# A nanobody along the strand edge of a DUF4318 protein

The surface this nanobody covers runs along a strand near the target's N-terminus, with a helix on one side and further strands and a loop on the other. The target is a DUF4318 domain-containing protein from Eubacteriales, and the sequence here may be one domain of it.

Target: MKKELIIFQDTHPKNQTEIKKSIEHFCREHSLEYRFLPQKGAVCFYMDGEFYKTKIEKETLDGPAYWMIRCQCQPRAAKA

Starting nanobody: QVQLVESGGGLVRPGGSLRLSCAASGSVSSIAANGWYRQAPGKQRELVARIINTGSIFYADSVKGRFTISRDNAKNAVYLQMNSLKPEDTAVYYCNAILAFGGRRHYWGQGTQVTVSS

Predicted complex (target, then binder):
């Protein structure tokens, strides 16, 4: 089953640029290939050949709240 | 499938130190968050320390300045250095992980006993 990528951070990613930076940092740290699509609204990208759409949520982990970047895999996603 | 194994617990006198280790094995590709929880008899399990994949760290007020969480990504291991231990730190300590690609599931170890007594 294709999953979602979860990135936790303590700062609110306020716009596409901040979301992209967090995803880029994650991909570089894990040696993953990535490419963003030029879209308005939610950030969308390819990572190692799979298509992802992002959603930003606030998450509590039994303590302080964190911001969560959810990258949901789209097995039948639109072509790049 | 991820398996977490804690080690490093034991009996120590007040003021002493212990270092807990948690090794992750199985299909571990990336960790979104690691945490240490503890549960004393008759009490609810509480978060002691957490480190998230962007590097931010949280400590419970009762352990700030005494406990340090750290990670070794090469070994898929997380540690809890516990200094200046007090009797109230007596508990079973549990390692926790949330995988970056694991769908928000919490993975738990079996726990390691820490006893601080004169």
């Amino acid at each position: 089953m294709k999953k979602e990528l979860i990135i936790f951070q303590d700062t609110h990613p306020k716009n596409q640029t901040e979301i992209k930076k967090s995803i880029e940092h994650f991909c570089r740290e894990h040696s993953l290939e990535y490419r963003f699509l030029p879209q308005k609204g939610a950030v969308c990208f390819y990572m190692d050949g799979e298509f992802y759409k992002t959603k930003i949520e606030k998450e509590t982990l039994d303590g302080p709240a964190y911001w969560m970047i959810r990258c949901q895999c789209q097995p039948r996603a639109a072509k790049a | 499938q991820v398996q977490l194994v804690e080690s490093g617990g034991g009996l120590v006198r007040p003021g002493g130190s212990l270092r807990l280790s948690c090794a992750a094995s199985g299909s571990v590709s990336s960790i979104a968050a690691n945490g240490w929880y503890r549960q004393a008899p008759g009490k609810q399990r509480e978060l002691v320390a957490r480190i998230i994949n962007t590097g931010s760290i949280f400590y419970a007020d009762s352990v700030k300045g005494r406990f340090t969480i750290s990670r070794d990504n090469a070994k898929n291991a997380v540690y809890l250095q516990m200094n200046s231990l007090k009797p109230e730190d007596t508990a079973v300590y549990y390692c926790n992980a949330i995988l970056a690609f694991g769908g928000r599931r919490h993975y738990w170890g079996q726990g390691t006993q820490v006893t601080v007594s004169s």

Every structure and outcome here is a model's prediction, and nothing has been measured. Residues are numbered sequentially along each chain, not by an antibody scheme. Each variant adds two substitutions to the running best and is compared with it, so neither substitution can be judged alone.

## The CDR3 tip and the CDR1 flank

The F101E, R104E variant is predicted to engage the target less strongly than the running best, here the starting design. In CDR3, Phe101 rests against the target's Leu5, Phe26 and Met47, a greasy patch that glutamate abandons. Arg104 lies over the target's Ile6 and Met68 and forms salt bridges with Glu57 and Glu59. Reversing its charge earns a salt bridge with the target's Arg70 but puts an acid beside Glu59, probably a poor trade.

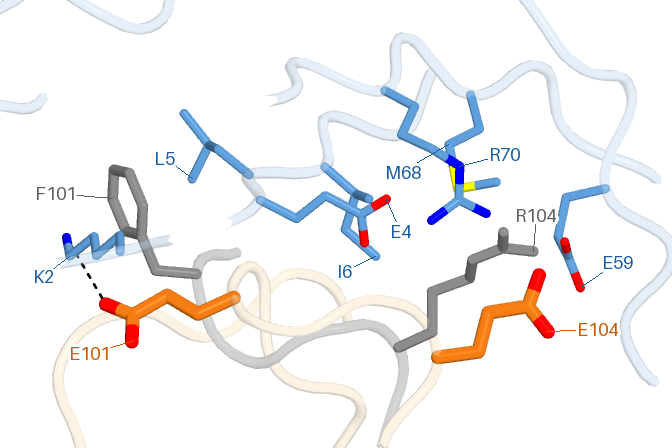
F101E and R104E near target Leu5, Ile6, Glu59 and Arg70, with old side chains in gray, new ones in orange and target residues in blue. Here and below, any dashes link polar atoms that lie close in one sampled model; the description keeps to bonds found in a majority of the models.

The predicted effect of A33P with G102D is that binding gets much weaker. The model cannot place this variant reliably, so only the old contacts offer clues. Ala33 in CDR1 touches the target's Phe8, and proline could distort the backbone there. Gly102 in CDR3 grazes the target's Glu4, an unwelcoming neighbor for aspartate.

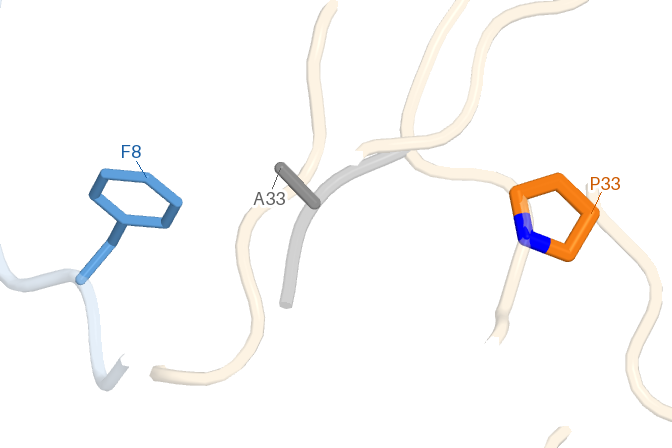
A33P beside target Phe8, with the variant laid onto the earlier design's pose.

Carrying S56E and F101Y, the binder is expected to attach far less firmly, and its position becomes uncertain. Ser56 in CDR2 hydrogen bonds to the target's Asp10, which would tend to repel glutamate. Tyrosine keeps the ring at binder position 101 but brings a hydroxyl into largely nonpolar surroundings.

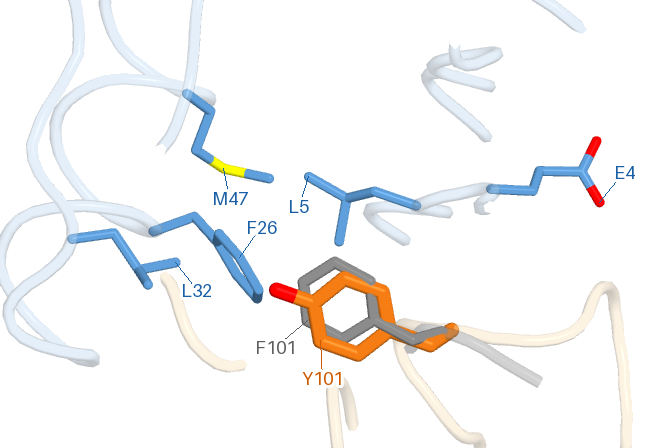
F101Y among target Leu5, Phe26, Leu32 and Met47.

With S30L and I52R, the modelled interaction suffers badly, and no dependable complex emerges. Leucine removes the hydrogen bond from Ser30 in CDR1 to the target's His30. Ile52 in CDR2 nestles among the target's Phe8, Gln9 and Tyr66, where a long, charged arginine may be hard to accommodate.

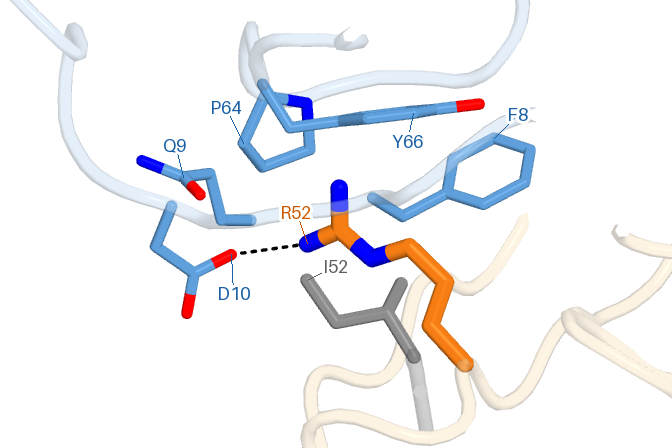
I52R near target Phe8, Gln9 and Tyr66.

## CDR2 and the target's strands

The pair V28D and T54N seems to help predicted binding. Neither valine nor aspartate at position 28 in CDR1 holds a steady contact with the target. Thr54 in CDR2 hydrogen bonds to the backbone of the target's Phe8 and leans on Gln9, whereas asparagine only brushes that stretch. The binder's Asn53 also loses its bond to the backbone of target Ile6, while framework Leu47 gains contact with target Pro64. These contacts do not explain the improvement, but the variant becomes the running best.

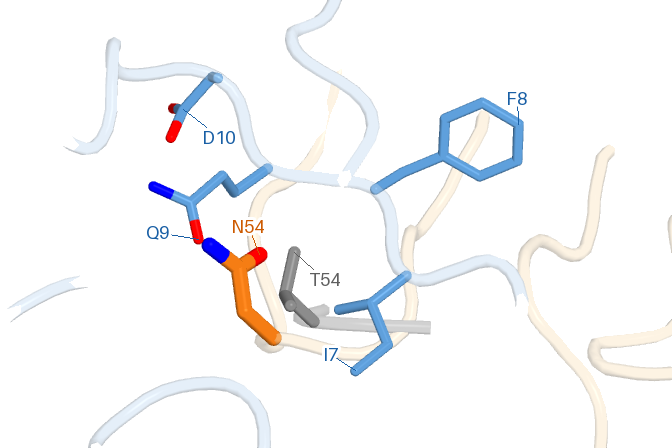
T54N alongside target Phe8, Gln9 and Asp10.

The I52L, N54V variant is computed to engage the target much less strongly than the running best. Leu52 still reaches the target's Phe8 and Tyr66 but no longer Gln9, which Val54 now touches. Elsewhere, the binder's Arg50 leaves target Leu61 for the backbone of Pro64, and Leu47 loses its contact with that proline. Even a conservative change of shape in CDR2 may be enough to shift how the binder sits.

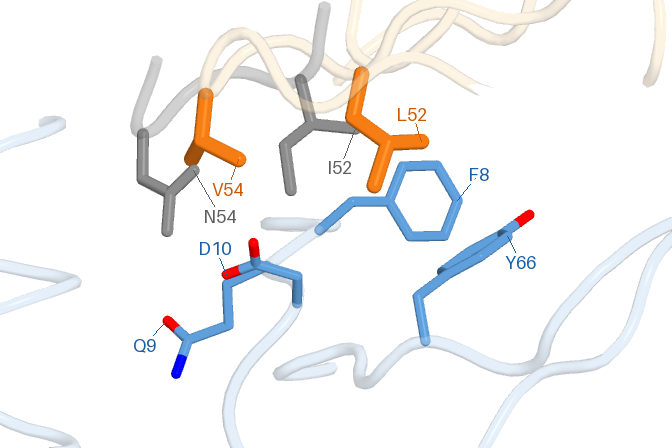
I52L and N54V against target Phe8, Gln9, Asp10 and Tyr66.

The expected effect of R50T with R104Q is that binding gets neither stronger nor weaker. Arg50 in CDR2 bonds to the backbone of the target's Leu61 and lies against Leu61 and Tyr66, which the shorter threonine only skims. Gln104 gives up the salt bridges but keeps contact with the target's Ile6 and Met68, and it hydrogen bonds to Arg70 where arginine faced a like charge. Gains may offset losses, or these arginines may matter less than their contacts suggest. The running best keeps both arginines.

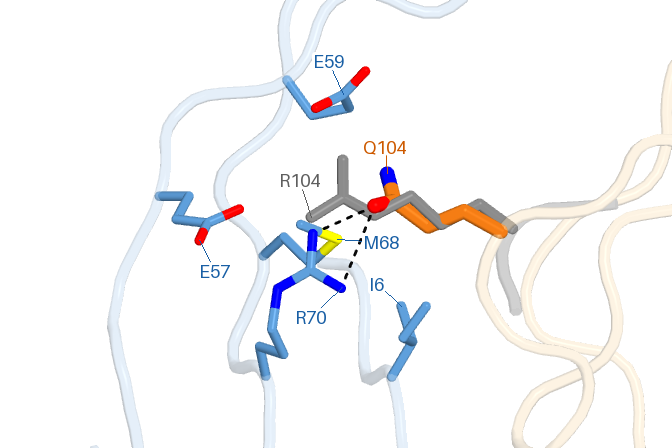
R104Q among target Ile6, Glu57, Glu59, Met68 and Arg70.

Carrying S56R and A100G, the binder is predicted to hold on far less firmly, with no clear docking position. Arginine could in principle pair with the target's Asp10, but it is much larger than the serine bonded there. Ala100 in CDR3 makes a backbone-to-backbone hydrogen bond with target Ile6 and touches Phe26. Glycine removes its methyl group and may loosen the loop where it pairs with the strand.

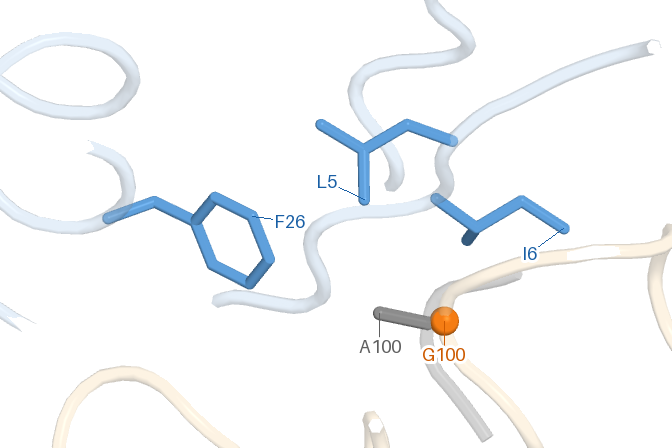
A100G next to target Leu5, Ile6 and Phe26.

## The patch around target Leu5 and Met47

With F101Y and R104S, the predicted interaction suffers heavily, and the model settles on no arrangement. In the running best, Phe101 contacts the target's Lys2 as well as Leu5, Phe26 and Met47. Tyrosine again adds a hydroxyl there, while serine at binder position 104 is probably too short to cover target Ile6 and Met68 or reach the glutamates.

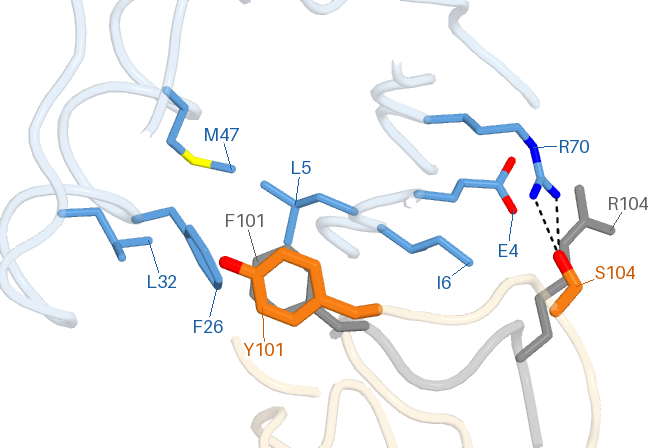
F101Y and R104S with target Leu5, Ile6, Phe26, Met47 and Arg70.

The combination of S56I and F101W seems to hurt modelled binding severely, leaving the complex poorly defined. Isoleucine cannot replace the hydrogen bond from Ser56 to the target's Asp10. Tryptophan is aromatic but may be too bulky for the space that Phe101 fills.

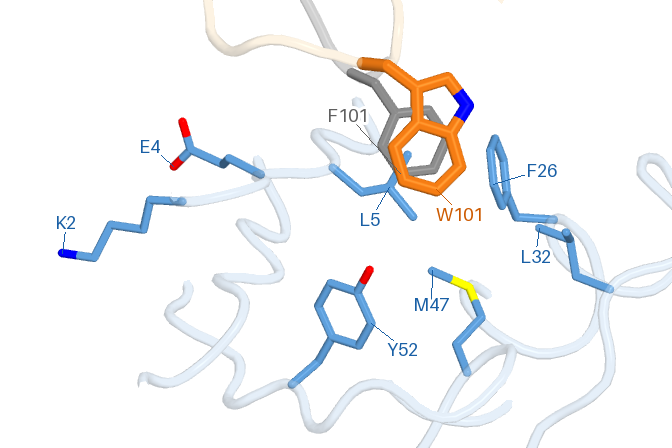
F101W among target Leu5, Phe26, Met47 and Tyr52.

The F58W, F101V variant is expected to engage the target far less strongly than the running best, and it finds no reliable placement. Phe58 in CDR2 lies against the target's Pro64, a common ring-on-ring contact that a larger ring could upset. Valine keeps binder position 101 hydrophobic but probably lacks the reach to span the patch.

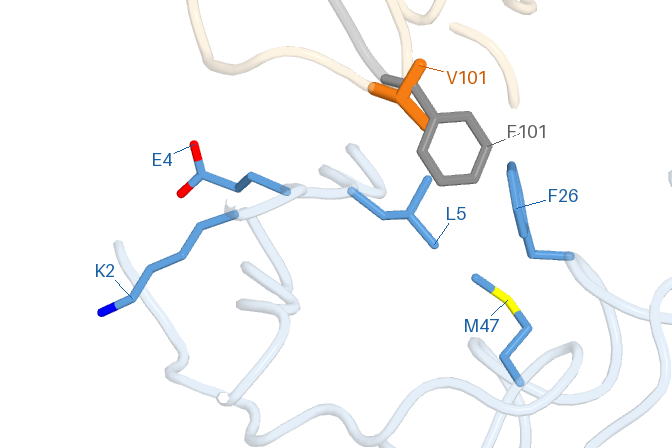
F101V near target Leu5, Phe26 and Met47.

The predicted effect of R50W with F101N is much weaker binding, again without a trustworthy structure. Tryptophan puts a rigid ring where the flexible Arg50 reaches the backbone of target Leu61. Asparagine is small and polar, and offers little to the nonpolar residues around the binder's Phe101.

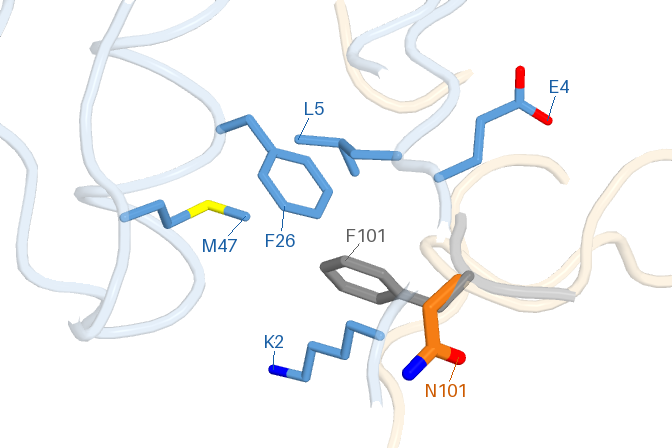
F101N near target Leu5, Phe26 and Met47, with the variant laid onto the earlier design's pose.

## The helix, the loop and the N-terminus

Carrying S30Y and F58Q, the binder is modelled to attach less firmly. Ser30 now only grazes the target's Phe26 and His30 on the helix, and tyrosine makes fuller contact with both. Gln58 stays against target Pro64 and adds a hydrogen bond to Tyr66, though the binder's Leu47 slips away from Pro64. Poorer nonpolar cover of that proline may outweigh the new contacts.

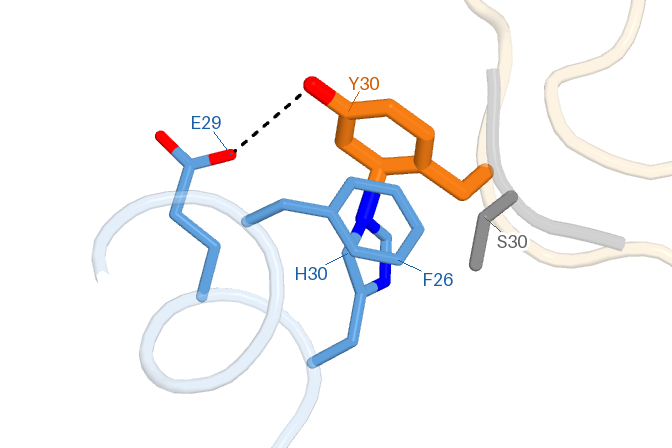
S30Y beside target Phe26, Glu29 and His30.

With F101P and G103E, the computed interaction suffers greatly, and the binder's placement is unresolved. Proline removes the aromatic ring and constrains the CDR3 backbone. Gly103 sits lightly against the target's Ile6, and glutamate adds bulk and negative charge near a strand that already carries Glu4.

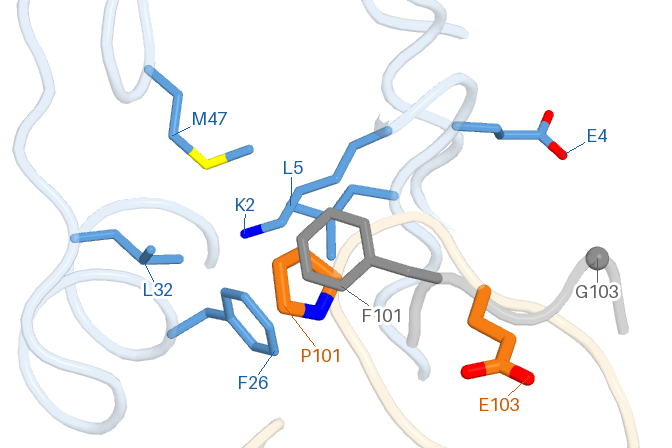
F101P and G103E near target Glu4, Leu5, Phe26 and Met47, with the variant laid onto the earlier design's pose.

Together, S30E and F58I seem to hurt predicted binding sharply, and the model gives no convincing complex. Glutamate at binder position 30 would bring a charge toward the target's Phe26 and the acidic Glu29. Isoleucine is hydrophobic but lacks the flat face that Phe58 presents to target Pro64.

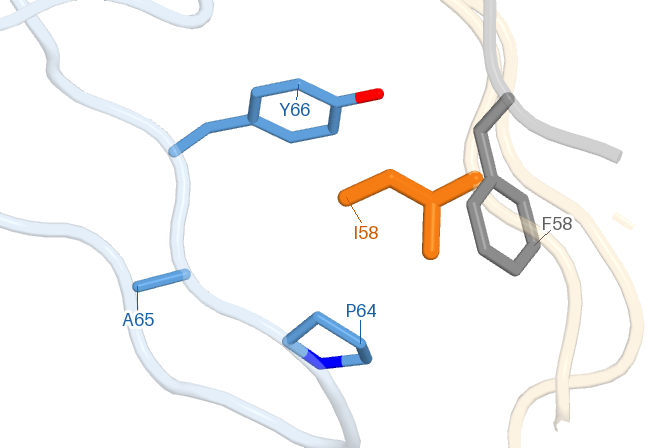
F58I next to target Pro64, Ala65 and Tyr66.

The I52T, R104H variant is predicted to engage the target much less strongly than the running best, with its orientation left in doubt. Threonine keeps the branching of Ile52 but offers less nonpolar surface to the target's Phe8 and Tyr66. Histidine is shorter than Arg104 and mostly neutral, and may match neither its contacts nor those that glutamine makes.

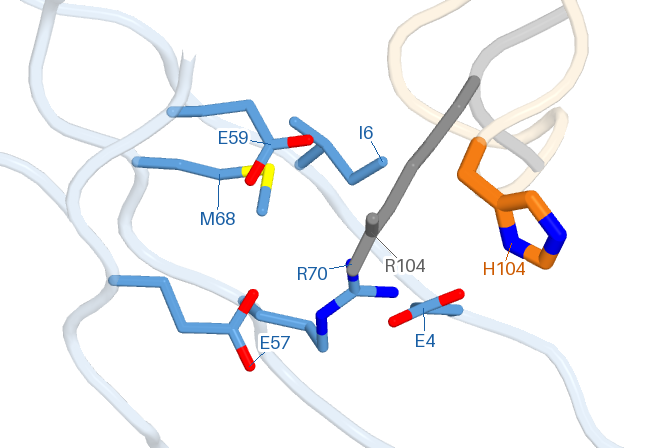
R104H among target Ile6, Glu57, Glu59, Met68 and Arg70.

The expected effect of S30L with G102P is that binding gets stronger. Leu30 settles against the target's Phe26 and His30, which serine hardly reaches. Pro102 only brushes target Glu4, but it may stiffen CDR3 in a useful shape. The binder's Phe101 shifts from target Phe26 toward Glu4 and Tyr52, and Ala32 gains contact with target Ile6. This variant becomes the running best. S30L also appears in the much poorer variant with I52R, which points to the arginine as the problem there, although the rest of the binder differs too.

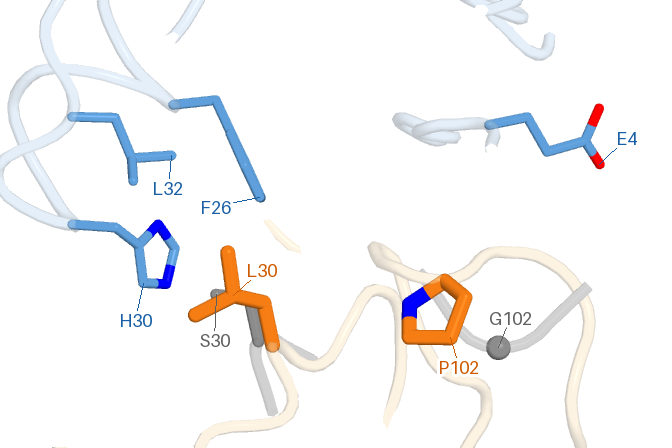
S30L and G102P with target Glu4, Phe26, His30 and Leu32.

Carrying N53V and L99F, the binder is predicted to attach far less firmly, and it cannot be docked with any certainty. Asn53 in CDR2 touches the target's Phe26 here, and in the starting design it bonds to the backbone of Ile6 and Phe8, something a valine side chain cannot do. Leu99 in CDR3 has only slight contact with target Ile6, so phenylalanine might instead disturb the loop itself.

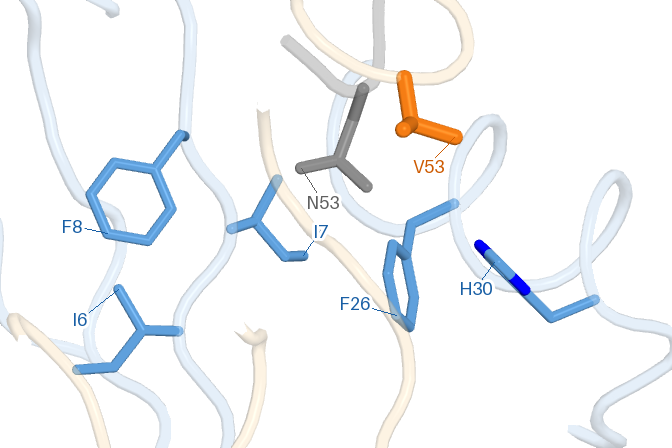
N53V near target Ile6, Ile7, Phe8 and Phe26.

With N54T and G103H, the modelled interaction benefits. Threonine returns to binder position 54, restoring the hydrogen bond to the backbone of target Phe8 and the contact with Gln9. His103 reaches the target's Met1 and Lys2 and bonds to the Lys2 backbone. The backbone bond that Gly103 was making with target Glu4 passes to Pro102. Some contacts go, including the salt bridge from the binder's Arg104 to target Glu57, but the longer grip on the N-terminal stretch plausibly compensates. Both substitutions are kept.

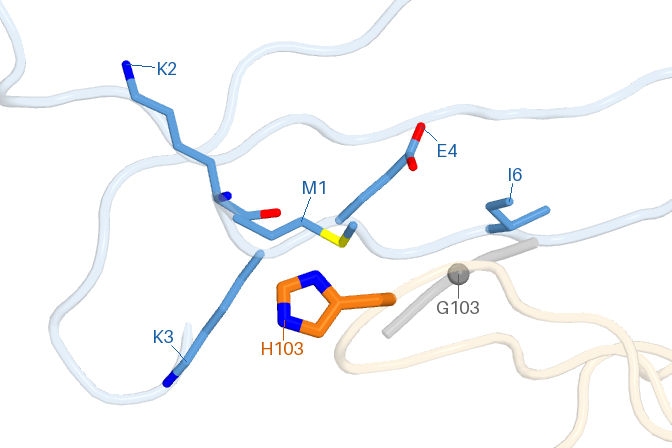
G103H beside target Met1, Lys2, Lys3 and Glu4.

## What this surface asks of a binder

That variant is the best overall, differing from the start by V28D, S30L, G102P and G103H. Its predicted binding is far better than the starting design's, and the model is confident about its interface.

Final nanobody: QVQLVESGGGLVRPGGSLRLSCAASGSDSLIAANGWYRQAPGKQRELVARIINTGSIFYADSVKGRFTISRDNAKNAVYLQMNSLKPEDTAVYYCNAILAFPHRRHYWGQGTQVTVSS

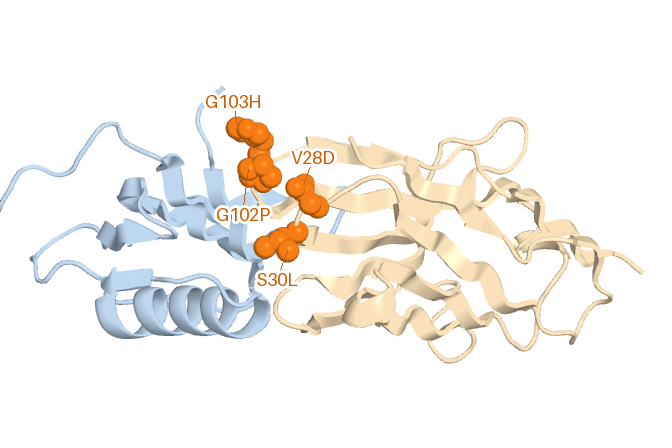
The whole final complex, with the target in pale blue, the binder in pale orange and the side chains that differ from the start as orange spheres.

The predictions favor a binder that follows the target's N-terminal backbone with hydrogen bonds. His103, Pro102 and Ala100 meet target Lys2, Glu4 and Ile6, and the small polar Asn53 and Thr54 carry the pattern on to Phe8. Asparagine is also tolerated at position 54.

Around those bonds, the predictions favor closely fitted nonpolar side chains: Phe101 against target Leu5 and Met47, Ile52 between Phe8 and Tyr66, Phe58 on Pro64, and Leu30 against the helix. Binder position 56 appears to suit a small hydrogen-bonding partner for target Asp10. Position 104 seems to need a long polar side chain, arginine or glutamine, that can lie across target Ile6.

Every variant that replaces the binder's Phe101, Ile52, Ser56 or Phe58 fares worse, though always alongside another substitution. The predictions therefore favor leaving those residues alone, preserving the backbone shape at Ala33 and Ala100, and keeping acidic side chains out of the CDR3 tip, which lies near the target's Glu4 and Glu59.